The target is a plasmid stabilization protein from Bacteroidota.

Target sequence: MIVKTKKSFNKDIDKISDSKLAQRIKETIEFIEKANTINQVHNLKKMKGDINAYRIRIGNYRLCFFFKNDIVELTIFAHRKDIYKYFP

Starting antibody Fv, with heavy (HC) and light (LC) chains each numbered sequentially: VH: EVQLVESGGGLVQPGGSLRLSCAASGFTGNNYFMNWVRQAPGKGLEWVSWIRIFVGSTYYADSVKGRFTISRDNAKNSLSLQMNSLRDEDTAVYYCARLSLFSDDDDDDVWGQGTTVTVSS VL: DIQMTQSPSSVSASVGDRVTITCRASQGIYNYLAWYQQKPGKAPKFLIYAASTLQSGVPSRFSGSGSGTDFTLTISSLQPEDFATYYCLQYRTYIPTFGGGTKVEIK

This is the structural model for those sequences.
């Protein structure tokens, strides 16, 4: 699937100093890139309040994105406590 | 300001190899895409390859797949295109670019000035 | 690969003319289409993304329309600085593809 990134996501990723967390994020993005359908993505949940909003669990963090027209748009990477303040 | 400068173009015989470089300056962060786009003399634009810097994932146009390799040189903050098994149809001006299409930035594209590759017997 | 068929290949026009350029995709690309402008000896300039959204700083005389397979770039009143070659680019897939280009020349 095509993966695009929003500026907000890029800023979130740039703040990460934990190399193990960074590696898990890289692996998750690579898996999405190689996946053919959204249903192949592990740890996926659909978000309430928007038909196109999803999240992936990475430990205590969430990788939040919109999926529309076969494109994944990565929007937020944040701690699970904070995602509903900023996403959708 | 973000700037891109290509180098490494030249004259090479068919079947030969050449390595292009793209020096990047003024970039912040690691989550962007770098591209090679080429233009043959008197012809249109052709996208060649991209790399997602943060992940390291790469993609190639069918015309160059298996012959060209895009990579990043972390020591020099530069992009490279290794071109092997060169053919006459690879003759072009080669641009490196950060294309804004693959992120939702309000920023413009950043393009280099291009470097010329000539494949000729 | 998604092939982009761009037409016309060239157009002769005068300052003030309305110019229309079309692109057709070999399969549906939703609105994942961009337009670029290129002047001789220079790198391409980004004009339009998502078929119809103008990039910041692009004059309002440029407009884009279309979805699916058929797309149009329109210059409502051609200016001297608009004489250039225009390219569409699909970015729905991991292998983006350009159209063949349309050269806009002074009549």
């Amino acid at each position: 699937m095509i993966v695009k990134t929003k500026k907000s996501f890029n800023k979130d990723i740039d703040k990460i100093s934990d190399s193990k967390l960074a590696q898990r994020i890289k692996e998750t993005i690579e898996f999405i890139e190689k996946a053919n359908t959204i249903n192949q993505v592990h740890n996926l949940k659909k978000m309430k309040g928007d038909i196109n909003a999803y999240r992936i669990r990475i430990g205590n963090y969430r990788l939040c994105f919109f999926f529309k027209n076969d494109i994944v748009e990565l929007t937020i990477f944040a701690h699970r406590k904070d995602i509903y303040k900023y996403f959708p | 300001e973000v700037q891109l400068v290509e180098s490494g173009g030249g004259l090479v015989q068919p079947g030969g190899s050449l390595r292009l470089s793209c020096a990047a300056s003024g970039f912040t962060g690691n989550n962007y895409f770098m591209n090679w786009v080429r233009q043959a003399p008197g012809k249109g634009l052709e996208w060649v390859s991209w790399i997602r810097i943060f992940v390291g994932s790469t993609y190639y146009a069918d015309s160059v797949k298996g012959r060209f390799t895009i990579s990043r040189d972390n020591a020099k903050n530069s992009l490279s295109l290794q071109m092997n098994s060169l053919r006459d149809e690879d003759t072009a001006v080669y641009y490196c670019a950060r294309l804004s299409l693959f992120s939702d930035d309000d920023d413009d594209d950043v393009w280099g000035q291009g470097t010329t590759v000539t494949v000729s017997s | 690969d998604i092939q982009m068929t761009q037409s016309p290949s060239s157009v002769s026009a005068s300052v003030g003319d309305r110019v229309t350029i079309t692109c057709r995709a070999s399969q549906g690309i939703y609105n994942y289409l961009a337009w670029y402008q290129q002047k001789p000896g220079k790198a391409p300039k980004f004009l339009i993304y998502a078929a119809s959204t103008l990039q910041s700083g692009v004059p309002s005389r440029f407009s884009g329309s279309g979805s699916g397979t058929d797309f149009t770039l329109t210059i409502s009143s051609l200016q001297p600085e608009d004489f250039a070659t225009y390219y569409c680019l699909q970015y729905r897939t991991y292998i983006p593809t350009f159209g063949g280009g349309t050269k806009v020349e002074i009549k």

All structures and binding outcomes here are computed, not measured.

Trial 1 is HC S57T + L101F. HC S57 hydrogen-bonds to target E33, and HC L101 grazes target K4. Which way does affinity move?

Prediction: Nowhere much, so the starting design remains the parent sequence. HC T57 keeps the bond and adds packing against target E33, while HC F101 still only grazes the target. Elsewhere, some contacts form and others lapse.

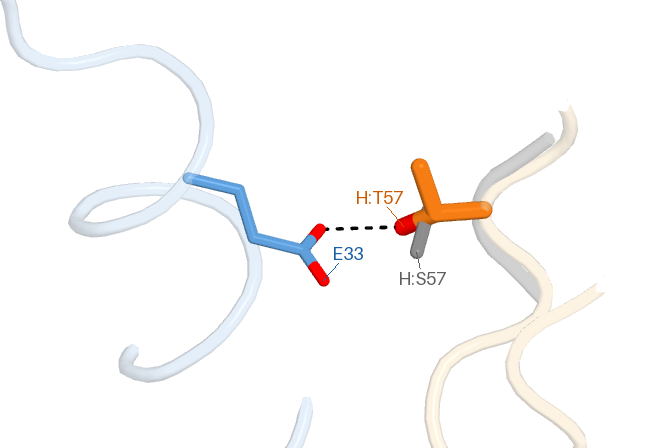
HC S57T beside target E33, with the old side chain gray, the new one orange and the target blue. In every panel, a dashed line is a polar contact in that particular model; the text goes by what most predictions agree on, which may be fewer bonds.

Trial 2 is HC R52T + V55L with LC T93S + Y94L. HC R52 forms a salt bridge with target E33, packs against V3 and bonds to its backbone. HC V55 rests on target I29 and E30. LC T93 skims target I2, and LC Y94 engages target M1, I2 and E33. Does this variant outperform the parent sequence at binding?

Prediction: No, it underperforms badly, and no reliable bound arrangement emerges. Losing the extensive contacts of HC R52 and LC Y94 is a plausible cause, though no swap is isolated.

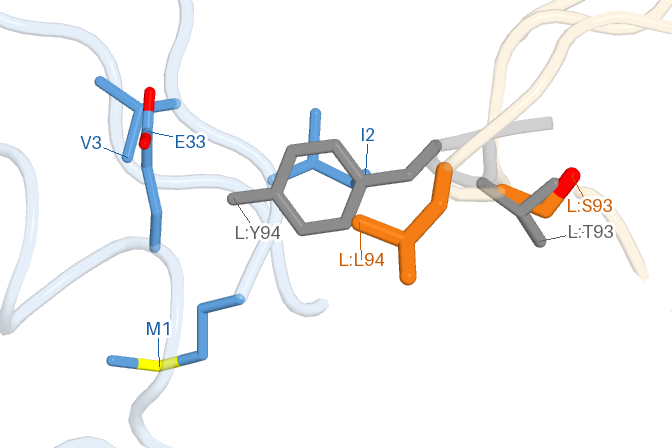
LC Y94L + T93S laid onto the parent's pose, near target M1, I2, V3 and E33.

Trial 3 is HC N30R + S57T + D105Y with LC Y32R. The HC N30 backbone bonds to target D14, HC S57 bonds to target E33, and HC D105 brushes target K7 and N10. LC Y32 bonds to the target K68 backbone and lies against N69 and I71. Would you expect these swaps to destabilise the complex?

Prediction: No, the complex is likely stabilised, and this becomes the parent sequence. HC R30 adds bonds to the target backbone at I13 and I16, plus packing on D14. HC T57 packs against target E33, and HC Y105 bonds to and leans on target K4. These gains may outweigh a drawback of LC R32, which still touches target I71 but puts positive charge near target K4.

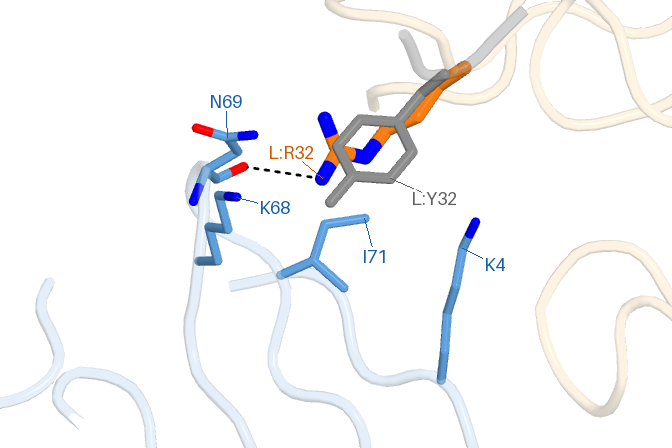
LC Y32R among target K4, K68, N69 and I71.

Trial 4 is HC R52I + T57H. Both existing residues contact target E33, and HC R52 also holds target V3. Would this variant bind more weakly than the parent sequence, or more strongly?

Prediction: Far more weakly, most likely, and the antibody cannot be placed with confidence. Isoleucine has neither arginine's charge nor its side-chain hydrogen-bond donors, which probably matters, although the histidine may contribute.

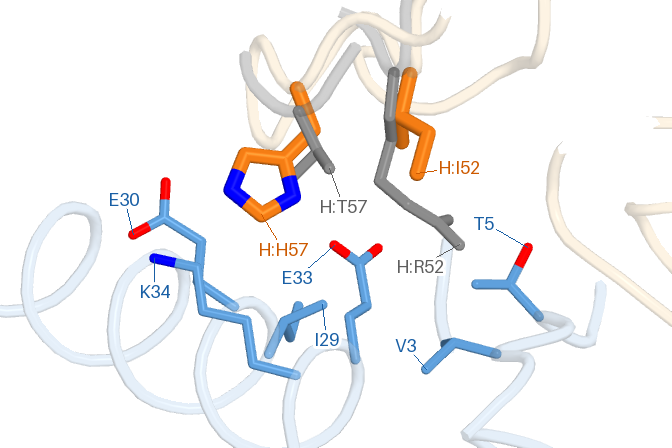
HC T57H + R52I near target V3, I29, E30 and E33.

Trial 5 is HC R30K with LC Y30R. HC R30 reaches target I13, D14 and I16, while LC Y30 rests on target N69. In which direction does affinity go?

Prediction: Downward. HC K30 keeps target D14 and I16 but loses the I13 bond, perhaps because a single amino group cannot span the same backbone oxygens as arginine's broader tip. LC R30 gains a bond to the target N69 backbone and a salt bridge with D70, yet the pair is a net loss.

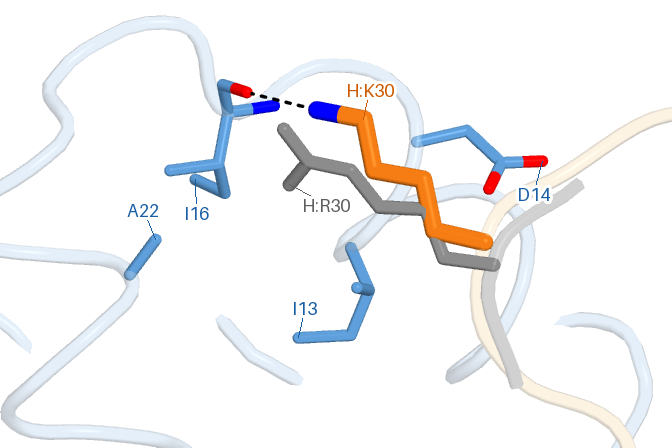
HC R30K beside target I13, D14, I16 and A22.

Trial 6 is HC D104E with LC Y30P + Y91P + Y94R. HC D104 contacts target K7, LC Y30 touches target N69, and LC Y91 has no lasting target partner. LC Y94 bonds to the target backbone at M1 and V3 and packs against M1, I2 and E33. Does the variant bind better than the parent sequence?

Prediction: No, much worse, with no dependable model of the complex. The prolines may distort the LC loops, and arginine may fit poorly against the target's hydrophobic first residues.

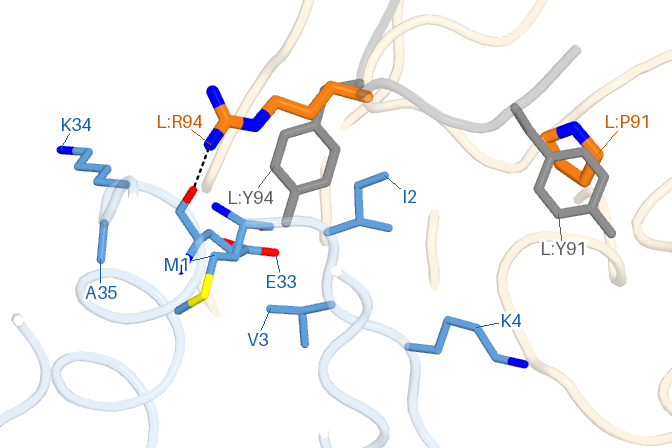
LC Y94R + Y91P near target M1 to K4 and E33.

Trial 7 is HC R30Y + T57Y + S103L + D106W. HC R30 bonds to target I13, D14 and I16, and HC T57 to target E33. HC S103 skims target T5 and N10, and HC D106 grazes target K7. Should these swaps destabilise the complex?

Prediction: Yes, they likely do. HC Y30 retains only target D14, and HC Y57 lies against target E33 and K34 without a hydrogen bond. HC L103 and W106 add little contact. The extra bulk apparently fails to replace the lost bonds.

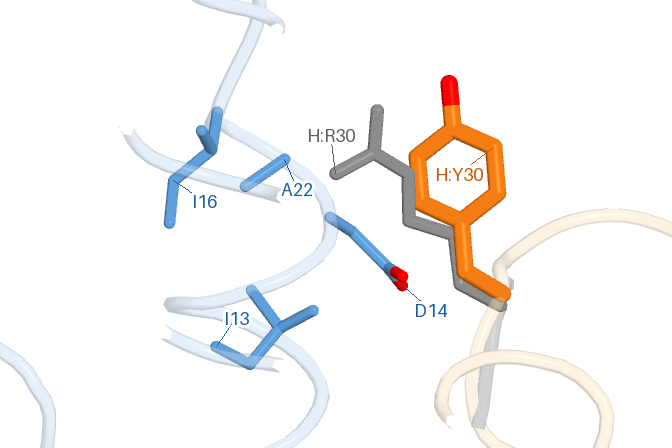
HC R30Y beside target I13, D14, I16 and A22.

Trial 8 is HC L101F with LC T93G. HC L101 makes no consistent target contact, and LC T93 just reaches target I2. Would binding be weaker or stronger?

Prediction: Probably neither; it is roughly equal, and the parent sequence stays. Both new residues remain as peripheral as the old ones, which may explain the tolerance.

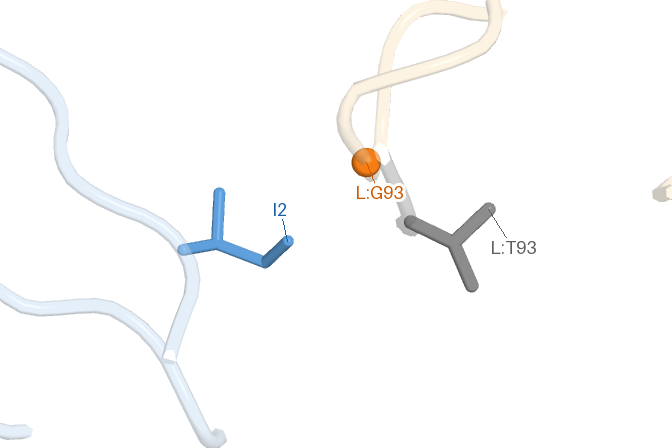
LC T93G beside target I2.

Trial 9 is HC N31G + F54L. HC N31 bonds to target N10 and packs against N10 and I13. HC F54 nestles among the target's helical residues I13, I25, K26 and I29. Which way does affinity shift?

Prediction: Downward. HC G31 makes a backbone bond to target T5, but HC L54 only skims the patch that phenylalanine covers. Leucine is hydrophobic too, so the likely shortfall is in size and shape.

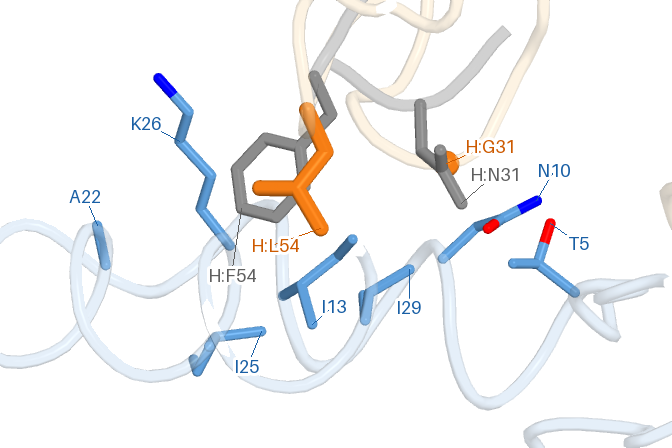
HC F54L + N31G with target T5, N10, I13, I25, K26 and I29.

Trial 10 is HC Y105L with LC Y30G + Y91I + Y94F. HC Y105 engages target K4, LC Y30 touches target N69, and LC Y91 lacks a steady target contact. LC Y94 meets target M1, I2, V3 and E33. Does this variant outperform the parent sequence?

Prediction: No, it falls far short, and its placement on the target is uncertain. LC F94 keeps the ring but lacks the hydroxyl, suggesting that hydrogen bonding matters there. Three other tyrosines vanish with it, however, so the blame cannot be assigned.

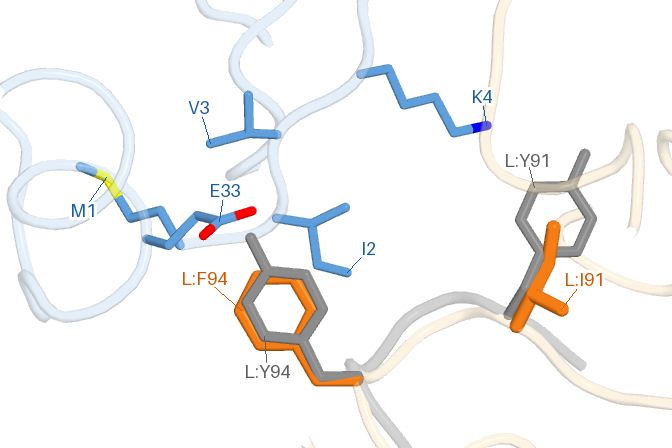
LC Y94F + Y91I near target M1 to K4 and E33.

Trial 11 is HC F54I with LC Y30I + R32L + Y94M. HC F54 covers target I13, I25, K26 and I29. LC Y30 touches target N69, LC R32 sits by target I71 and K4, and LC Y94 holds the target's first three residues and E33. Would you expect a less stable complex?

Prediction: Yes, it is likely destabilised. HC I54 retains only target K26, and LC M94 only target I2. LC I30 and L32 preserve their positions' packing, so the losses at HC 54 and LC 94 are the likelier causes.

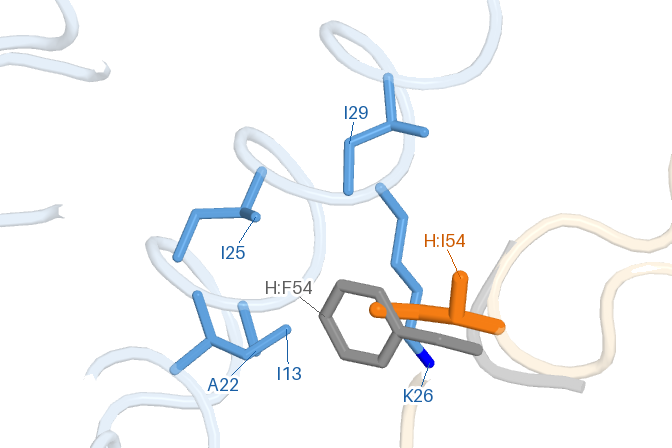
HC F54I among target I13, A22, I25, K26 and I29.

Trial 12 is HC S100L with LC P96V. Neither existing residue touches the target consistently. Would this variant bind more weakly or more strongly?

Prediction: More strongly, most likely, and it becomes the parent sequence. The new residues also lack steady contacts, but their neighbours change. HC S103 gains bonds to target T5 and N10, HC D104 trades a bond to target K7 for one to N10, and LC Y94 loses its bond to target M1. The swaps may act indirectly by reshaping the binding loops.

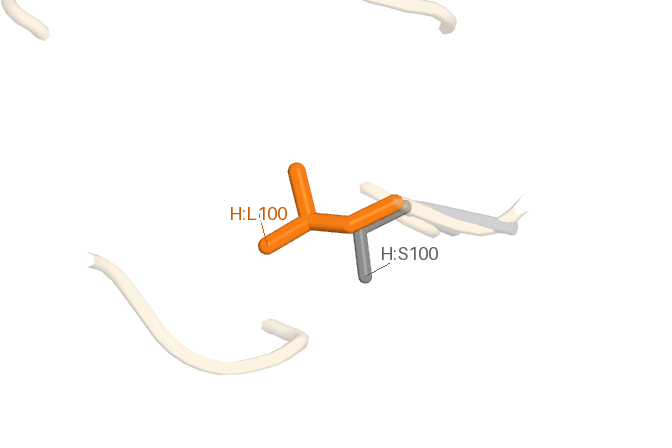
HC S100L, with no target residue close enough to draw.

Trial 13 is HC N31G with LC R32Y. HC N31 now bonds to target T5 and N10 and touches I13. LC R32 bonds to the target N69 backbone and rests on I71. Where does affinity move?

Prediction: Upward, and both swaps join the parent sequence. HC G31 makes only glancing contacts, the restored LC Y32 packs against target I71, and LC R92 picks up a bond to the target N69 backbone. These contacts do not clearly explain the gain. The result does suggest that HC F54L, rather than N31G, is the liability in trial 9.

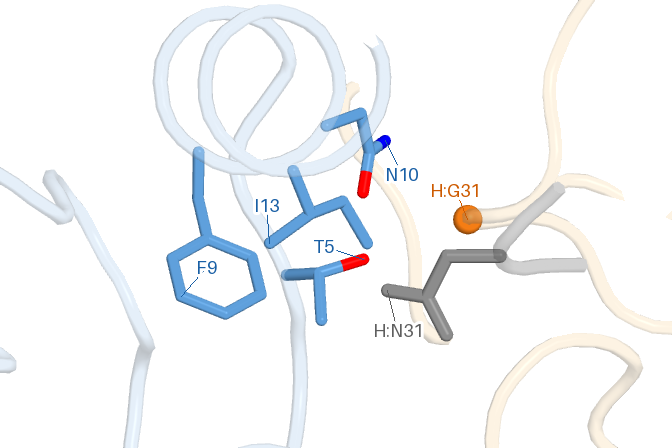
HC N31G near target T5, F9, N10 and I13.

Trial 14 is HC R52Q + F102Y + D104Y + D106Y. HC R52 holds target V3 and E33. HC F102 and D104 both pair backbone to backbone with target T5, the first also touching target I2 and K4, the second K6. HC D106 rests on target K7. Does the variant outperform the parent sequence at binding?

Prediction: No, it underperforms by a wide margin. HC Q52 has no lasting target contact, and HC Y104 leaves target T5 for E73. HC Y102 keeps target K4 and T5 but loses I2, while HC Y106 stays on target K7. The missing salt bridge and reduced backbone pairing probably both count.

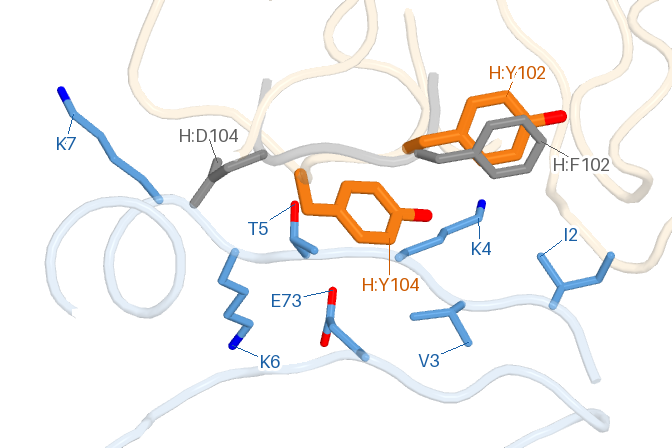
HC F102Y + D104Y along target I2 to K7, with E73.

Trial 15 is HC T57F + F102E + D104M + Y105S. HC T57 bonds to target E33, HC F102 and D104 pair with target T5, and HC Y105 now has no steady target partner. Would these swaps destabilise the complex?

Prediction: Yes, likely severely. HC E102 keeps only packing against target K4, and HC M104 merely brushes target E73. HC F57 lies against target E30 and E33 without the bond, and HC S105 grazes target K7. Lost pairing with the target strand is a plausible main cause.

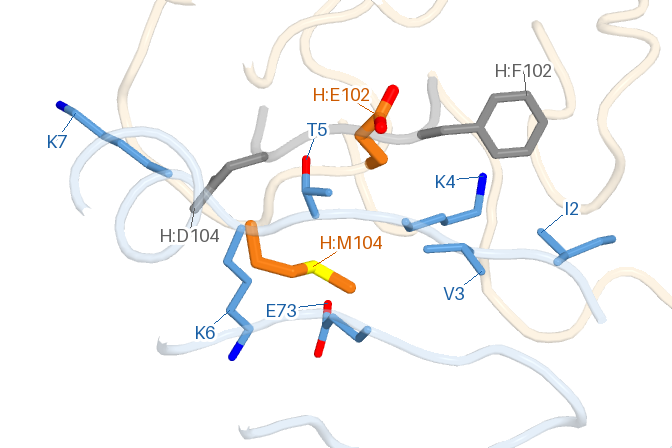
HC F102E + D104M along target I2 to K7, with E73.

Which design comes out best? The trial 13 variant, predicted to bind far better than the start, carries HC N30R + N31G + S57T + S100L + D105Y and LC P96V.

Final sequence: VH: EVQLVESGGGLVQPGGSLRLSCAASGFTGRGYFMNWVRQAPGKGLEWVSWIRIFVGTTYYADSVKGRFTISRDNAKNSLSLQMNSLRDEDTAVYYCARLLLFSDYDDDDVWGQGTTVTVSS VL: DIQMTQSPSSVSASVGDRVTITCRASQGIYNYLAWYQQKPGKAPKFLIYAASTLQSGVPSRFSGSGSGTDFTLTISSLQPEDFATYYCLQYRTYIVTFGGGTKVEIK

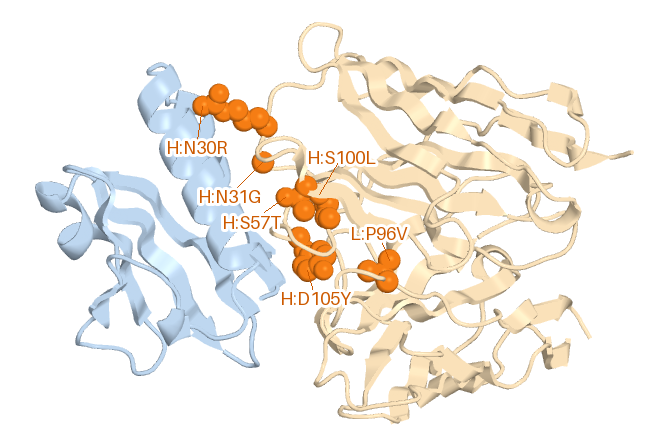
The final complex, with the target pale blue, the antibody pale orange and side chains that differ from the start as orange spheres.

What does this target want from a binder? Along its first strand, the predictions favor backbone hydrogen bonds: HC F102 and D104 with target T5, HC R52 with target V3, and LC Y94 with target M1 and V3. On its helices, they favor a large aromatic ring at HC 54 against target I13, I25, K26 and I29, with HC V55 packing alongside. Arginine at HC 30 reaches the target backbone at I13 and I16, while positively charged HC R52 and a small hydroxyl side chain at HC 57 suit target E33. Away from direct contact, hydrophobic HC L100 and LC V96 are favored as a pair.

The predictions argue against shrinking HC F54 or replacing HC R30, R52, F102, D104 or LC Y94, even with similar residues. Every trial combines swaps, so these preferences are inferences, firmest where several different replacements accompany a predicted loss.